Mutating a two-helix minibinder against a Sel1 repeat protein

The surface this binder covers is built from several helices and the loops around them. It combines hydrophobic side chains, a stretch of accessible backbone and a scattering of charges. It belongs to a Sel1 repeat family protein from a Candidatus Competibacteraceae bacterium, and the sequence used here may be just one domain of that protein.

Target sequence: MNAPRPAGLALLALIVTASCEAPEPAMMPVILPPAPEVQRQAETGEAAAQFALAQYHLGDKDPAVMLRWLRASACQGDPLAQVSLGVLYDAGDRVYQDRIEAYLWFSWAAQQGNSEAAQFAVDLKTAMADDERAFAETLLQDGWLAMLDCRTQ

The starting binder, 64 residues long: MKRDAERRIRRLRRLLDRFRQRAMESFEEAMAQTDDPEEREEILERFEEMLEGLDEILEAFRKR

Modelled complex:
């Protein structure tokens, strides 16, 4: 679907799309190289800056930089980074498919109140084998941060 | 089963559409910062690569 240009008569179409998708408060530019301040913020642990760096690298053929920053942001609780990792692992895009890891990322975002992540988690559960599902539920109770490699850094 | 897969694909599309919208906004802002043809071509190329990355996520999901 083509978004109309933001001018005159296009406002009605933009209003409809904007009302369906609330703006995110920590939006960062994703096309230009990040400003040195954004790079520094990411390196000192600011989750929104880390997510912005990951978005900038989304198109890279080698996913390593994107995944490094995405995981750093997700491990700090950024729900957009968590949903993004869940999608990547569920799809097996540039990572080996891992539905257990995907489910854990979606579930963490859902626990923080992200209703879209909750919907992703429910749908993924219907696609998991029974033993996969049982194991993932056990990890949610006791060990999922270690499984997601968030505590070893 | 088929309904479940269609629902999962629709949910993914909605998420990717929001990322596309943000990429479009970033692209427009970046293009507004420069009149240099070489810089504008670089910005366009990065934008196209980002859109391809989002499309690849959807394609990987469909192949499952």
């Amino acid at each position: 679907m083509n978004a109309p240009r933001p001018a005159g008569l296009a406002l009605l179409a933009l209003i409809v799309t904007a009302s369906c998708e609330a703006p995110e408060p920590a939006m960062m530019p994703v096309i230009l190289p990040p400003a040195p301040e954004v790079q520094r913020q990411a390196e000192t642990g600011e989750a929104a800056a880390q997510f912005a760096l990951a978005q900038y690298h989304l198109g890279d053929k080698d996913p390593a930089v994107m995944l490094r920053w995405l995981r750093a942001s997700a491990c700090q609780g950024d729900p957009l980074a968590q949903v993004s990792l869940g999608v990547l692992y569920d799809a097996g895009d540039r990572v080996y498919q891992d539905r257990i890891e995907a489910y854990l990322w979606f579930s963490w975002a859902a626990q923080q109140g992200n209703s879209e992540a909750a919907q992703f988690a429910v749908d993924l559960k219907t696609a998991m084998a029974d033993d996969e599902r049982a194991f993932a539920e056990t990890l949610l109770q006791d060990g999922w941060l270690a499984m997601l490699d968030c505590r070893t850094q | 089963m088929k309904r479940d897969a269609e629902r999962r694909i629709r949910r993914l599309r909605r998420l990717l559409d929001r990322f596309r919208q943000r990429a479009m906004e970033s692209f427009e802002e970046a293009m507004a910062q420069t009149d240099d043809p070489e810089e504008r071509e670089e910005i366009l190329e990065r934008f196209e690569e980002m859109l391809e990355g989002l499309d690849e996520i959807l394609e990987a999901f469909r192949k499952r």

Every structure here is computed, and every effect comes from comparing predicted interfaces, with nothing measured. Each mutant is made from the reference, meaning the best design so far, and is judged against it. Mutations are always in the binder, and the starting design is the first reference.

1. Q: Is A60->S predicted to improve binding to the target? A: No, it's roughly neutral. Binder A60, in helix 2, rests against target D93, and serine keeps that contact while also reaching target A91. Elsewhere, binder R8 picks up target A127 and binder F19 slips off target F51. The position seems to accept a small polar side chain as readily as a methyl group, and the reference stays as it is.

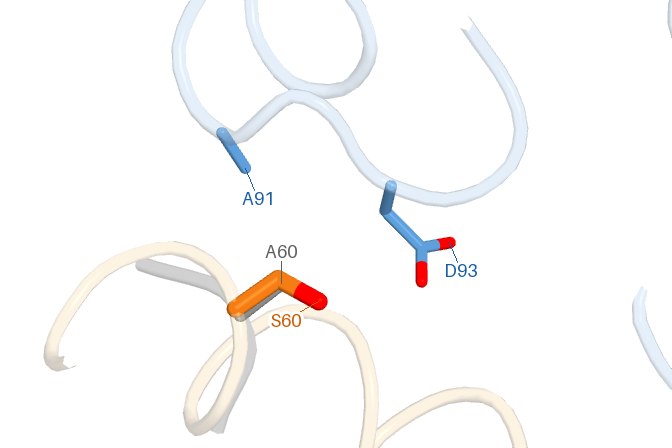
A60->S beside target A91 and D93, with the old side chain in gray, the new one in orange and target residues in blue. Throughout, dashed lines are the polar contacts of just the one model drawn; some don't hold up in repeat predictions, and the text doesn't count them.

2. Q: Does the R18->H variant enhance the binder's modelled binding? A: No, it reduces predicted binding. Binder R18, in helix 1, forms a salt bridge with target E116, whereas the histidine mutant cannot be placed on the target with confidence. Histidine is shorter and mostly uncharged at neutral pH, so it is probably a poor partner for that glutamate. Arginine stays.

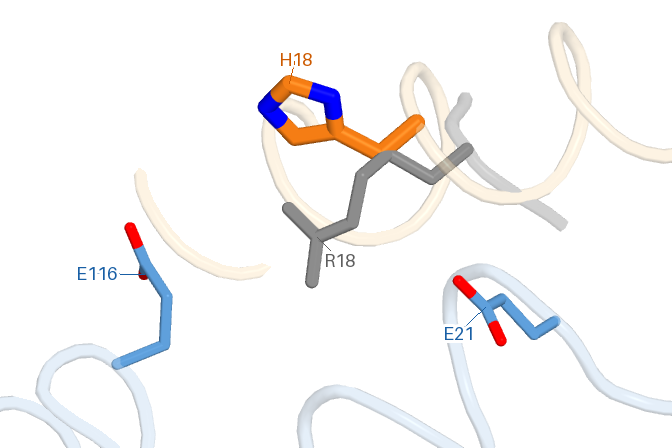
R18->H with target E21 and E116.

3. Q: Is S26->G expected to strengthen the binder's hold on the target? A: No, predicted binding stays roughly where it was. Binder S26, in helix 1, lies against target V30 and hydrogen bonds to the backbone of target V30 and I31. Glycine only grazes I31, and binder F19 loses its contact with target F51. Surprisingly, the serine's hydrogen bonds appear dispensable in this design, but removing them gains nothing, so the reference is unchanged.

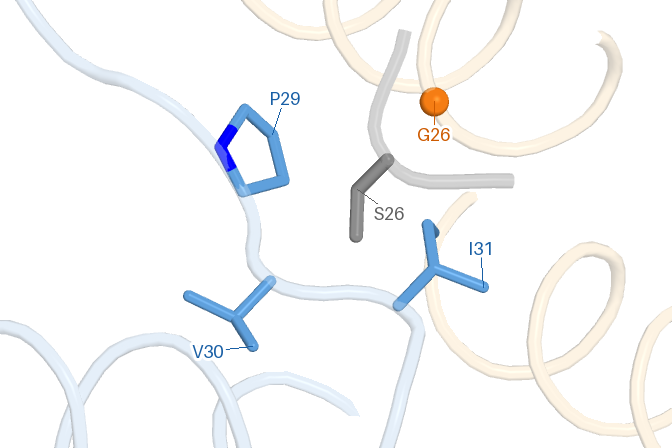
S26->G next to target P29, V30 and I31.

4. Q: I wonder how L54->W affects the binder's predicted recognition of the target. A: Recognition suffers in the model. Binder L54, in helix 2, makes a hydrophobic contact with target L58. With tryptophan there is no dependable bound structure to inspect. Its broad double ring may be an awkward fit at this spot, though that says little about other aromatic side chains. The mutation is dropped.

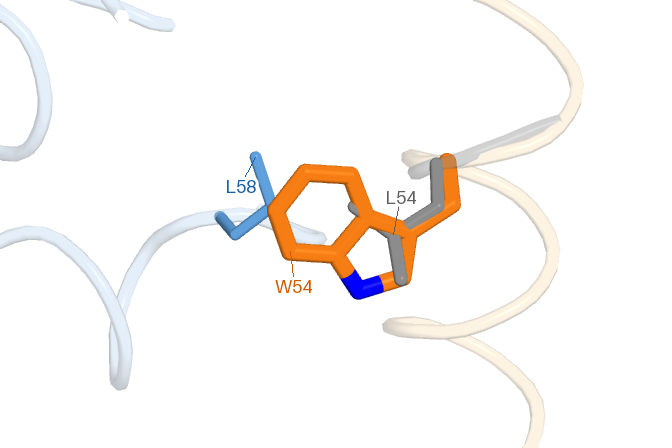
L54->W near target L58, with the mutant superimposed on the reference.

5. Q: Does F61->W improve predicted binding to the target? A: No, it makes computed binding worse. Binder F61, near the end of helix 2, sets its ring against the small target residue A91. The tryptophan mutant has no trustworthy placement, perhaps because a wider ring with a polar NH cannot sit as snugly on the alanine. Phenylalanine is kept.

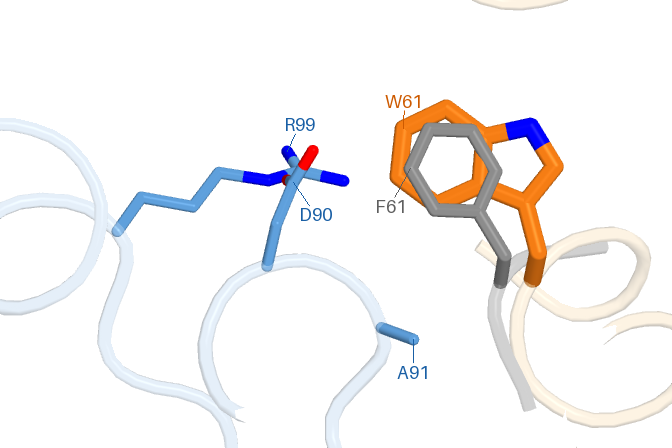
F61->W with target D90, A91 and R99.

6. Q: Is the R11->A variant expected to enhance binding? A: No, it reduces modelled binding. Binder R11, in helix 1, lies across target Q119 and F120, hydrogen bonds to Q119 and forms a salt bridge with target D123. Arginine suits this mixed patch because it has both a greasy stem and a charged tip. Alanine offers neither the reach nor the charge, which likely explains why the mutant's binding position is uncertain. R11 remains.

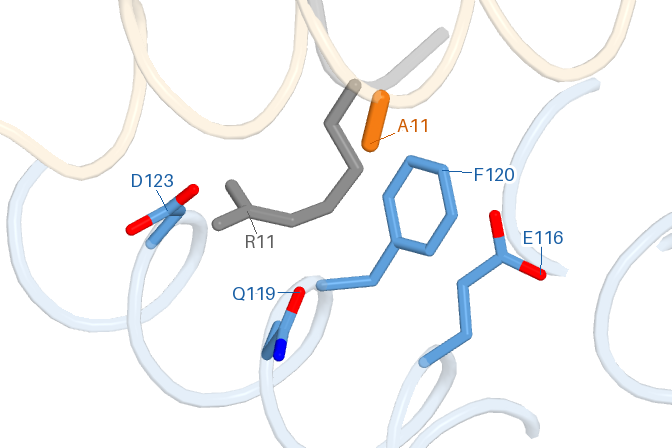
R11->A by target E116, Q119, F120 and D123, with the mutant overlaid on the reference.

7. Q: Do R18->M, A60->V and R64->K together strengthen the binder's predicted hold? A: No, computed binding gets weaker. In the reference, binder R18 pairs with target E116, binder A60 touches target D93, and the terminal binder R64 just brushes target D90, A91, Q97 and R99. The triple mutant yields no reliable complex and is set aside. Methionine cannot form the salt bridge, which echoes the histidine result, but the blame cannot be assigned to any one mutation.

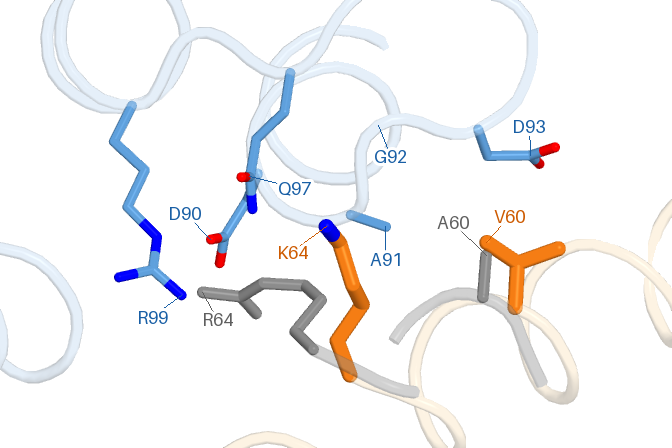
R64->K and A60->V with target D90, A91, G92, D93, Q97 and R99.

8. Q: Could you help me understand what I57->F does to modelled recognition of the target? A: Predicted recognition suffers. Binder I57, in helix 2, nestles against target L88, a natural pairing of aliphatic side chains. Phenylalanine is also hydrophobic, yet the model cannot settle on how this mutant binds. Shape may be the problem, since a rigid ring needs different room from a branched chain. Isoleucine stays.

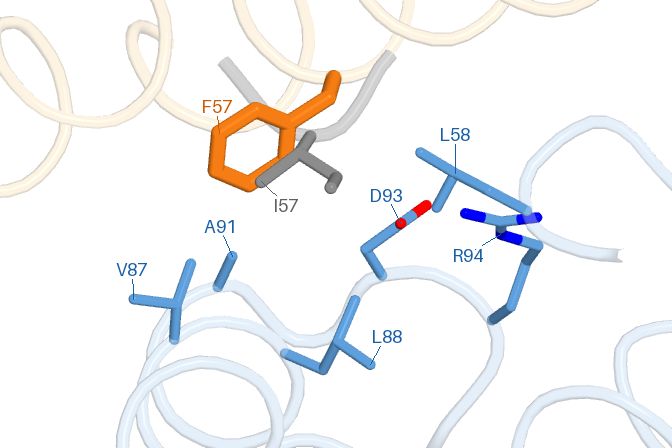
L58, V87, L88, A91, D93 and R94 of the target around I57->F, with the mutant superimposed on the reference.

9. Q: Is L12->F computed to improve binding to the target? A: No, it makes predicted binding worse. Binder L12, in helix 1, leans on target V87. The phenylalanine mutant has no convincing bound arrangement, so its contacts cannot be read. One plausible explanation is that leucine already fills the available space. The reference keeps L12.

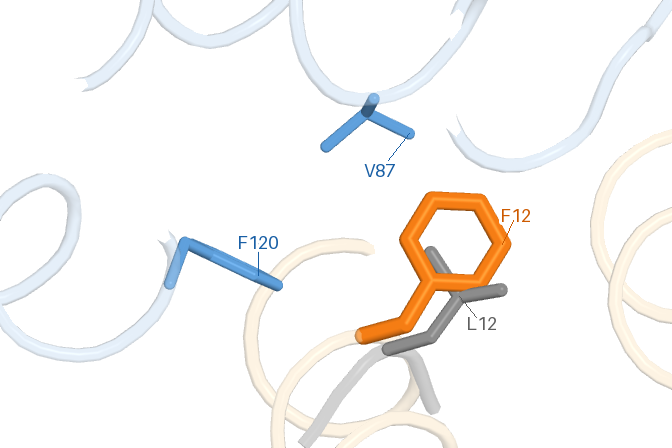
L12->F beside target V87 and F120.

10. Q: Does the D17->K variant enhance binding in the model? A: No, it reduces expected binding. Binder D17, in helix 1, has no consistent contact with the target, and the lysine mutant cannot be positioned with any certainty. The contacts do not explain this one. Reversing a charge on an already arginine-rich helix could matter, but that is a guess. Aspartate is retained.

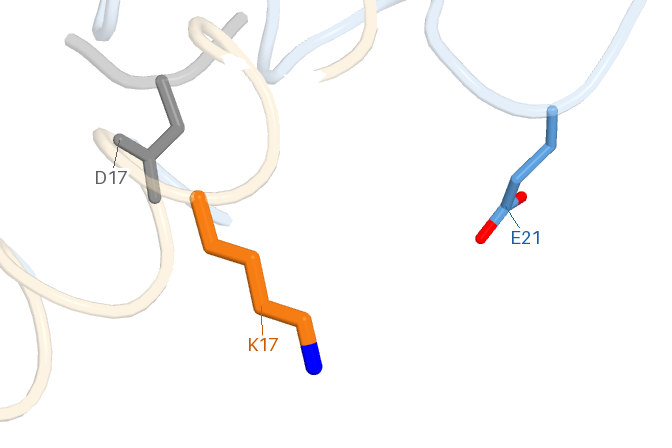
D17->K with target E21.

11. Q: Does R46->H strengthen the binder's modelled hold on the target? A: Yes, it strengthens predicted binding greatly. Binder R46, in helix 2, lies against target I31 and Y56, hydrogen bonds to the Y56 backbone and forms a salt bridge with target D60. Histidine gives up the salt bridge, keeps the rest and adds a hydrogen bond to the backbone of I31. A compact ring that can both donate and accept hydrogen bonds seems well suited to tying these parts of the target together. This mutant becomes the reference.

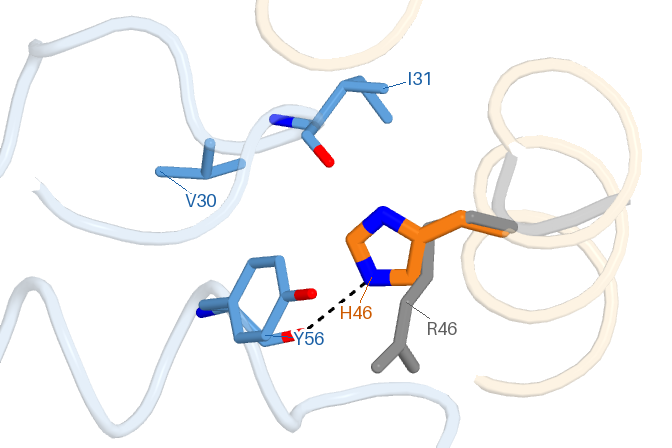
R46->H with target V30, I31 and Y56, the earlier binder overlaid on the mutant.

12. Q: I wonder what effect L15->F has on how well the binder is predicted to recognise the target. A: Modelled recognition improves a great deal. In the current reference, binder L15 in helix 1 rests on target F120. Phenylalanine keeps that contact and spreads onto target V83, S84 and V87. The larger, flatter side chain probably covers a mostly hydrophobic patch that leucine leaves underfilled. F15 joins H46 in the new reference.

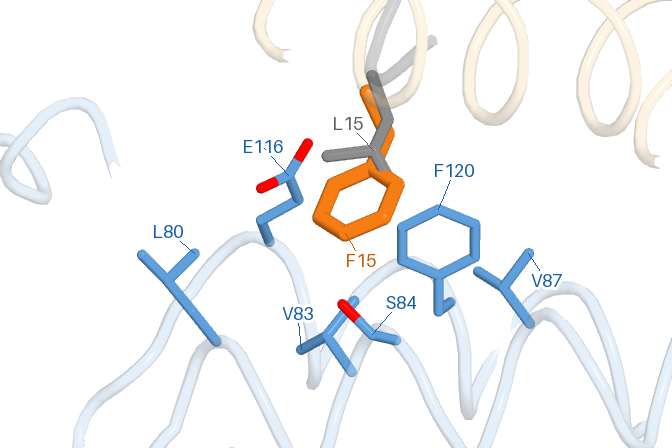
L15->F among target L80, V83, S84, V87, E116 and F120.

13. Q: Is F19->W predicted to improve binding to the target? A: No, it makes binding worse in the model. Binder F19, in helix 1, sits against target F51 and Q55. Tryptophan stays on F51 but trades Q55 for target L58, while binder F15, a helical turn away, loses touch with target S84. The bigger ring may be disturbing its neighbour's fit. The reference keeps F19.

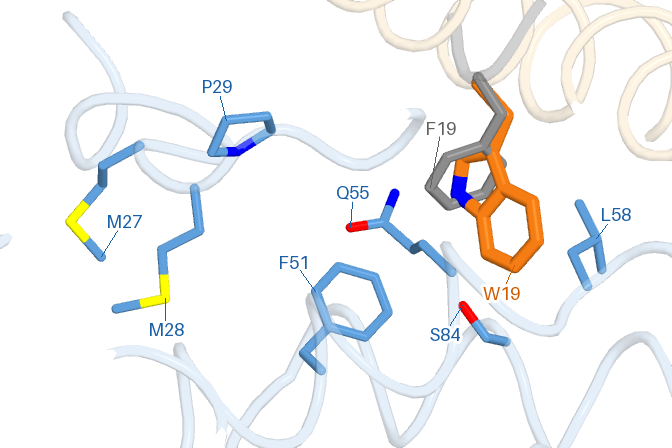
F19->W with target M27, M28, P29, F51, Q55, L58 and S84.

14. Q: Does the D4->S variant enhance computed binding? A: No, predicted binding is essentially unaltered. Binder D4, near the start of helix 1, only skims target T126, and serine does the same. At this edge of the interface, the negative charge appears to matter little. The mutation is not carried forward.

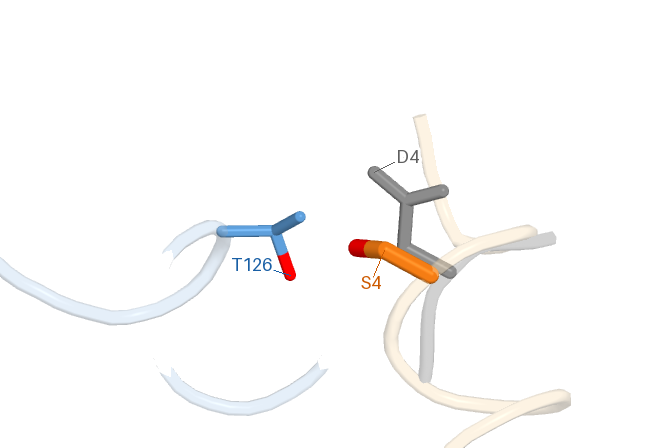
D4->S near target T126.

15. Q: Are R22->Q, G53->A and L54->Y together expected to strengthen the binder's hold? A: Yes, they strengthen modelled binding. In helix 1, binder R22 hardly reaches target M28, whereas glutamine lies against target M27 and hydrogen bonds to the M28 backbone and to target Q55. In helix 2, binder G53 only brushes target G59 and R94, while alanine puts a methyl group on target L58. Tyrosine keeps leucine's contact with L58, so position 54 can take a ring in this setting despite the tryptophan result. Binder E56 also gains a salt bridge with target R94. No mutant separates the three changes, so they share the credit and enter the reference together.

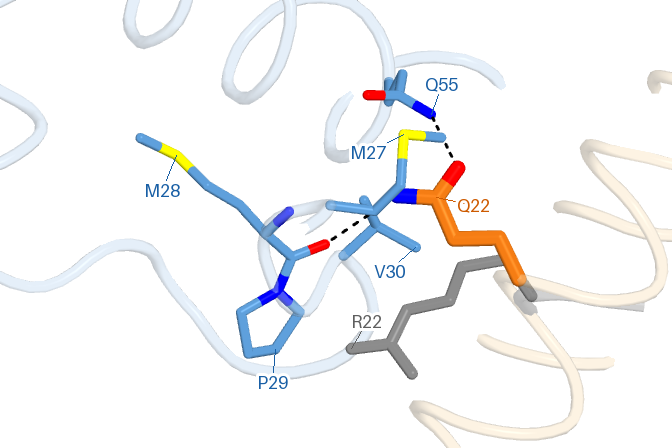
R22->Q with target M27, M28, P29, V30 and Q55.

16. Q: Can you help me understand the effect of E56->D on predicted recognition? A: Recognition looks essentially the same in the model. Binder E56, in helix 2, has that salt bridge with target R94. The shorter aspartate loses it and is left in faint contact with target D93. The ion pair therefore seems to contribute little, as is common for charges open to water. The reference is unchanged.

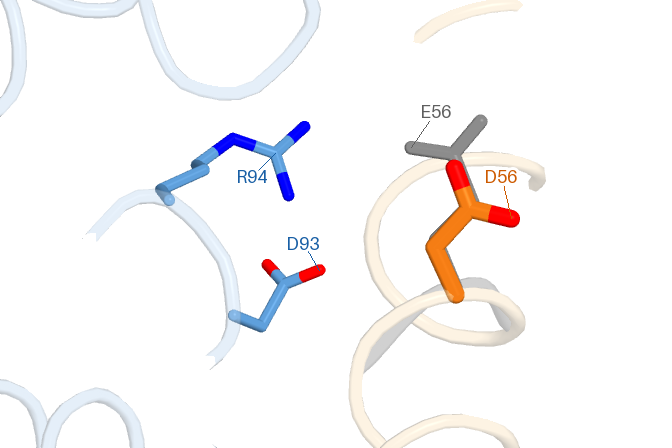
E56->D beside target D93 and R94.

17. Q: Do F19->V, F27->W and F47->I together improve predicted binding? A: No, they make computed binding far worse. In helix 1, binder V19 keeps phenylalanine's contact with target F51 and adds Q55, and binder W27 moves from a glancing touch on target I31 to lie against target P33 and Y56. In helix 2, binder I47 loses the contact that F47 makes with target I31. The whole binder shifts, bringing its L12 onto target F120, its I57 onto target L58 and its Y54 into a hydrogen bond with target Q55. Meanwhile, binder F15 leaves target V87, and the hydrogen bonds from binder Q22 to target Q55 and from binder S26 to the target V30 backbone break. The new contacts apparently cannot make up for the old fit, though no single mutation can be blamed. All three are discarded.

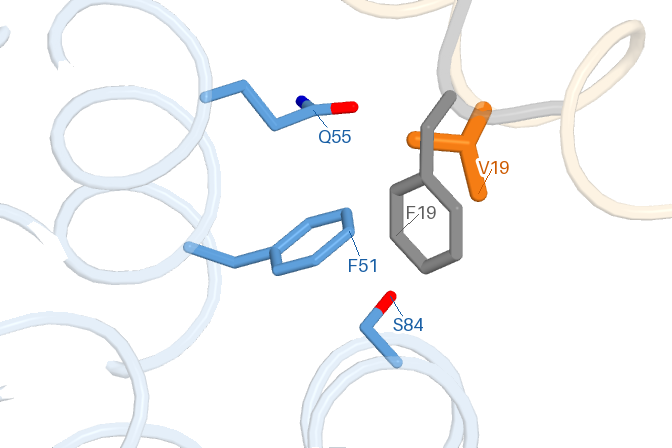
F19->V with target F51, Q55 and S84, the reference overlaid on the mutant.

18. Q: Is the S26->I variant predicted to enhance binding? A: No, it sharply reduces modelled binding. Binder S26 sits against target I31 and hydrogen bonds to the backbone of target V30 and I31, while isoleucine meets target P29 instead. Binder H46 loses its hydrogen bond to the I31 backbone, binder Q22 loses its bond to target Q55, and binder A30 comes off target L32. New contacts from binder F19 to target L80 and from binder H46 to target L32 do not compensate. Since glycine is tolerated in the starting design, the likelier cause is bulk crowding the target's loop, rather than the missing hydroxyl alone. Serine stays.

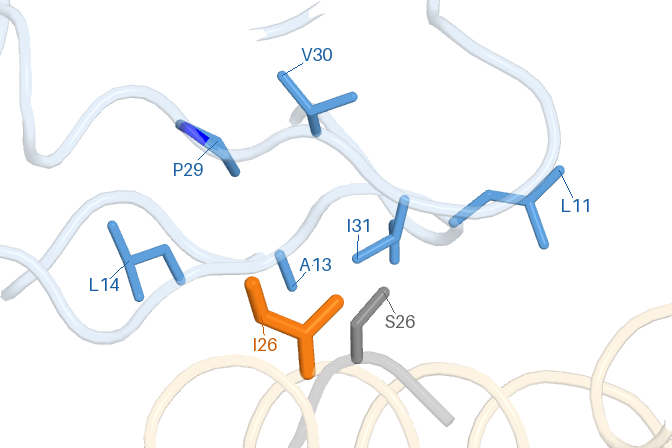
S26->I with target L11, A13, L14, P29, V30 and I31.

The best design overall is mutant 15, which carries L15->F, R22->Q, R46->H, G53->A and L54->Y and is predicted to bind far better than the starting binder, with a confidently modelled interface.

Final sequence: MKRDAERRIRRLRRFLDRFRQQAMESFEEAMAQTDDPEEREEILEHFEEMLEAYDEILEAFRKR

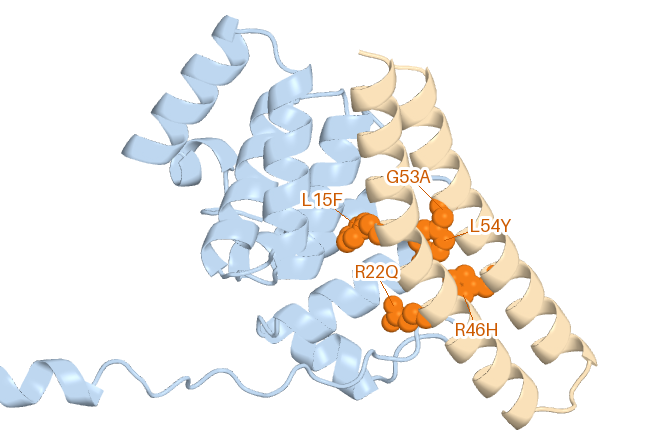
The final complex, with the target in pale blue, the binder in pale orange and the side chains that differ from the start as orange spheres.

So what does this target want from a binder? The predictions favor two features most clearly: phenylalanine at binder position 15, covering target V83, S84, V87 and F120, and histidine at binder position 46, hydrogen bonding to the backbone of target I31 and Y56. They also favor binder Q22, A53 and Y54 as a set, with the glutamine engaging target M27, M28 and Q55 and the other two resting on target L58.

Around these, the predictions favor keeping binder R11 and R18 opposite target D123 and E116, aliphatic side chains at binder 12 and 57 against target V87 and L88, and phenylalanine at binder 19 and 61 against target F51 and A91. Binder position 26 should stay small beside the target's V30 and I31. Binder positions 4, 56 and 60 tolerate the modest swaps tried.

The main thing to avoid is bulk added indiscriminately. Tryptophan at binder 19, 54 or 61, phenylalanine at 12 or 57, and isoleucine at 26 all lower predicted binding, as do lysine at 17 and the combined change at 19, 27 and 47.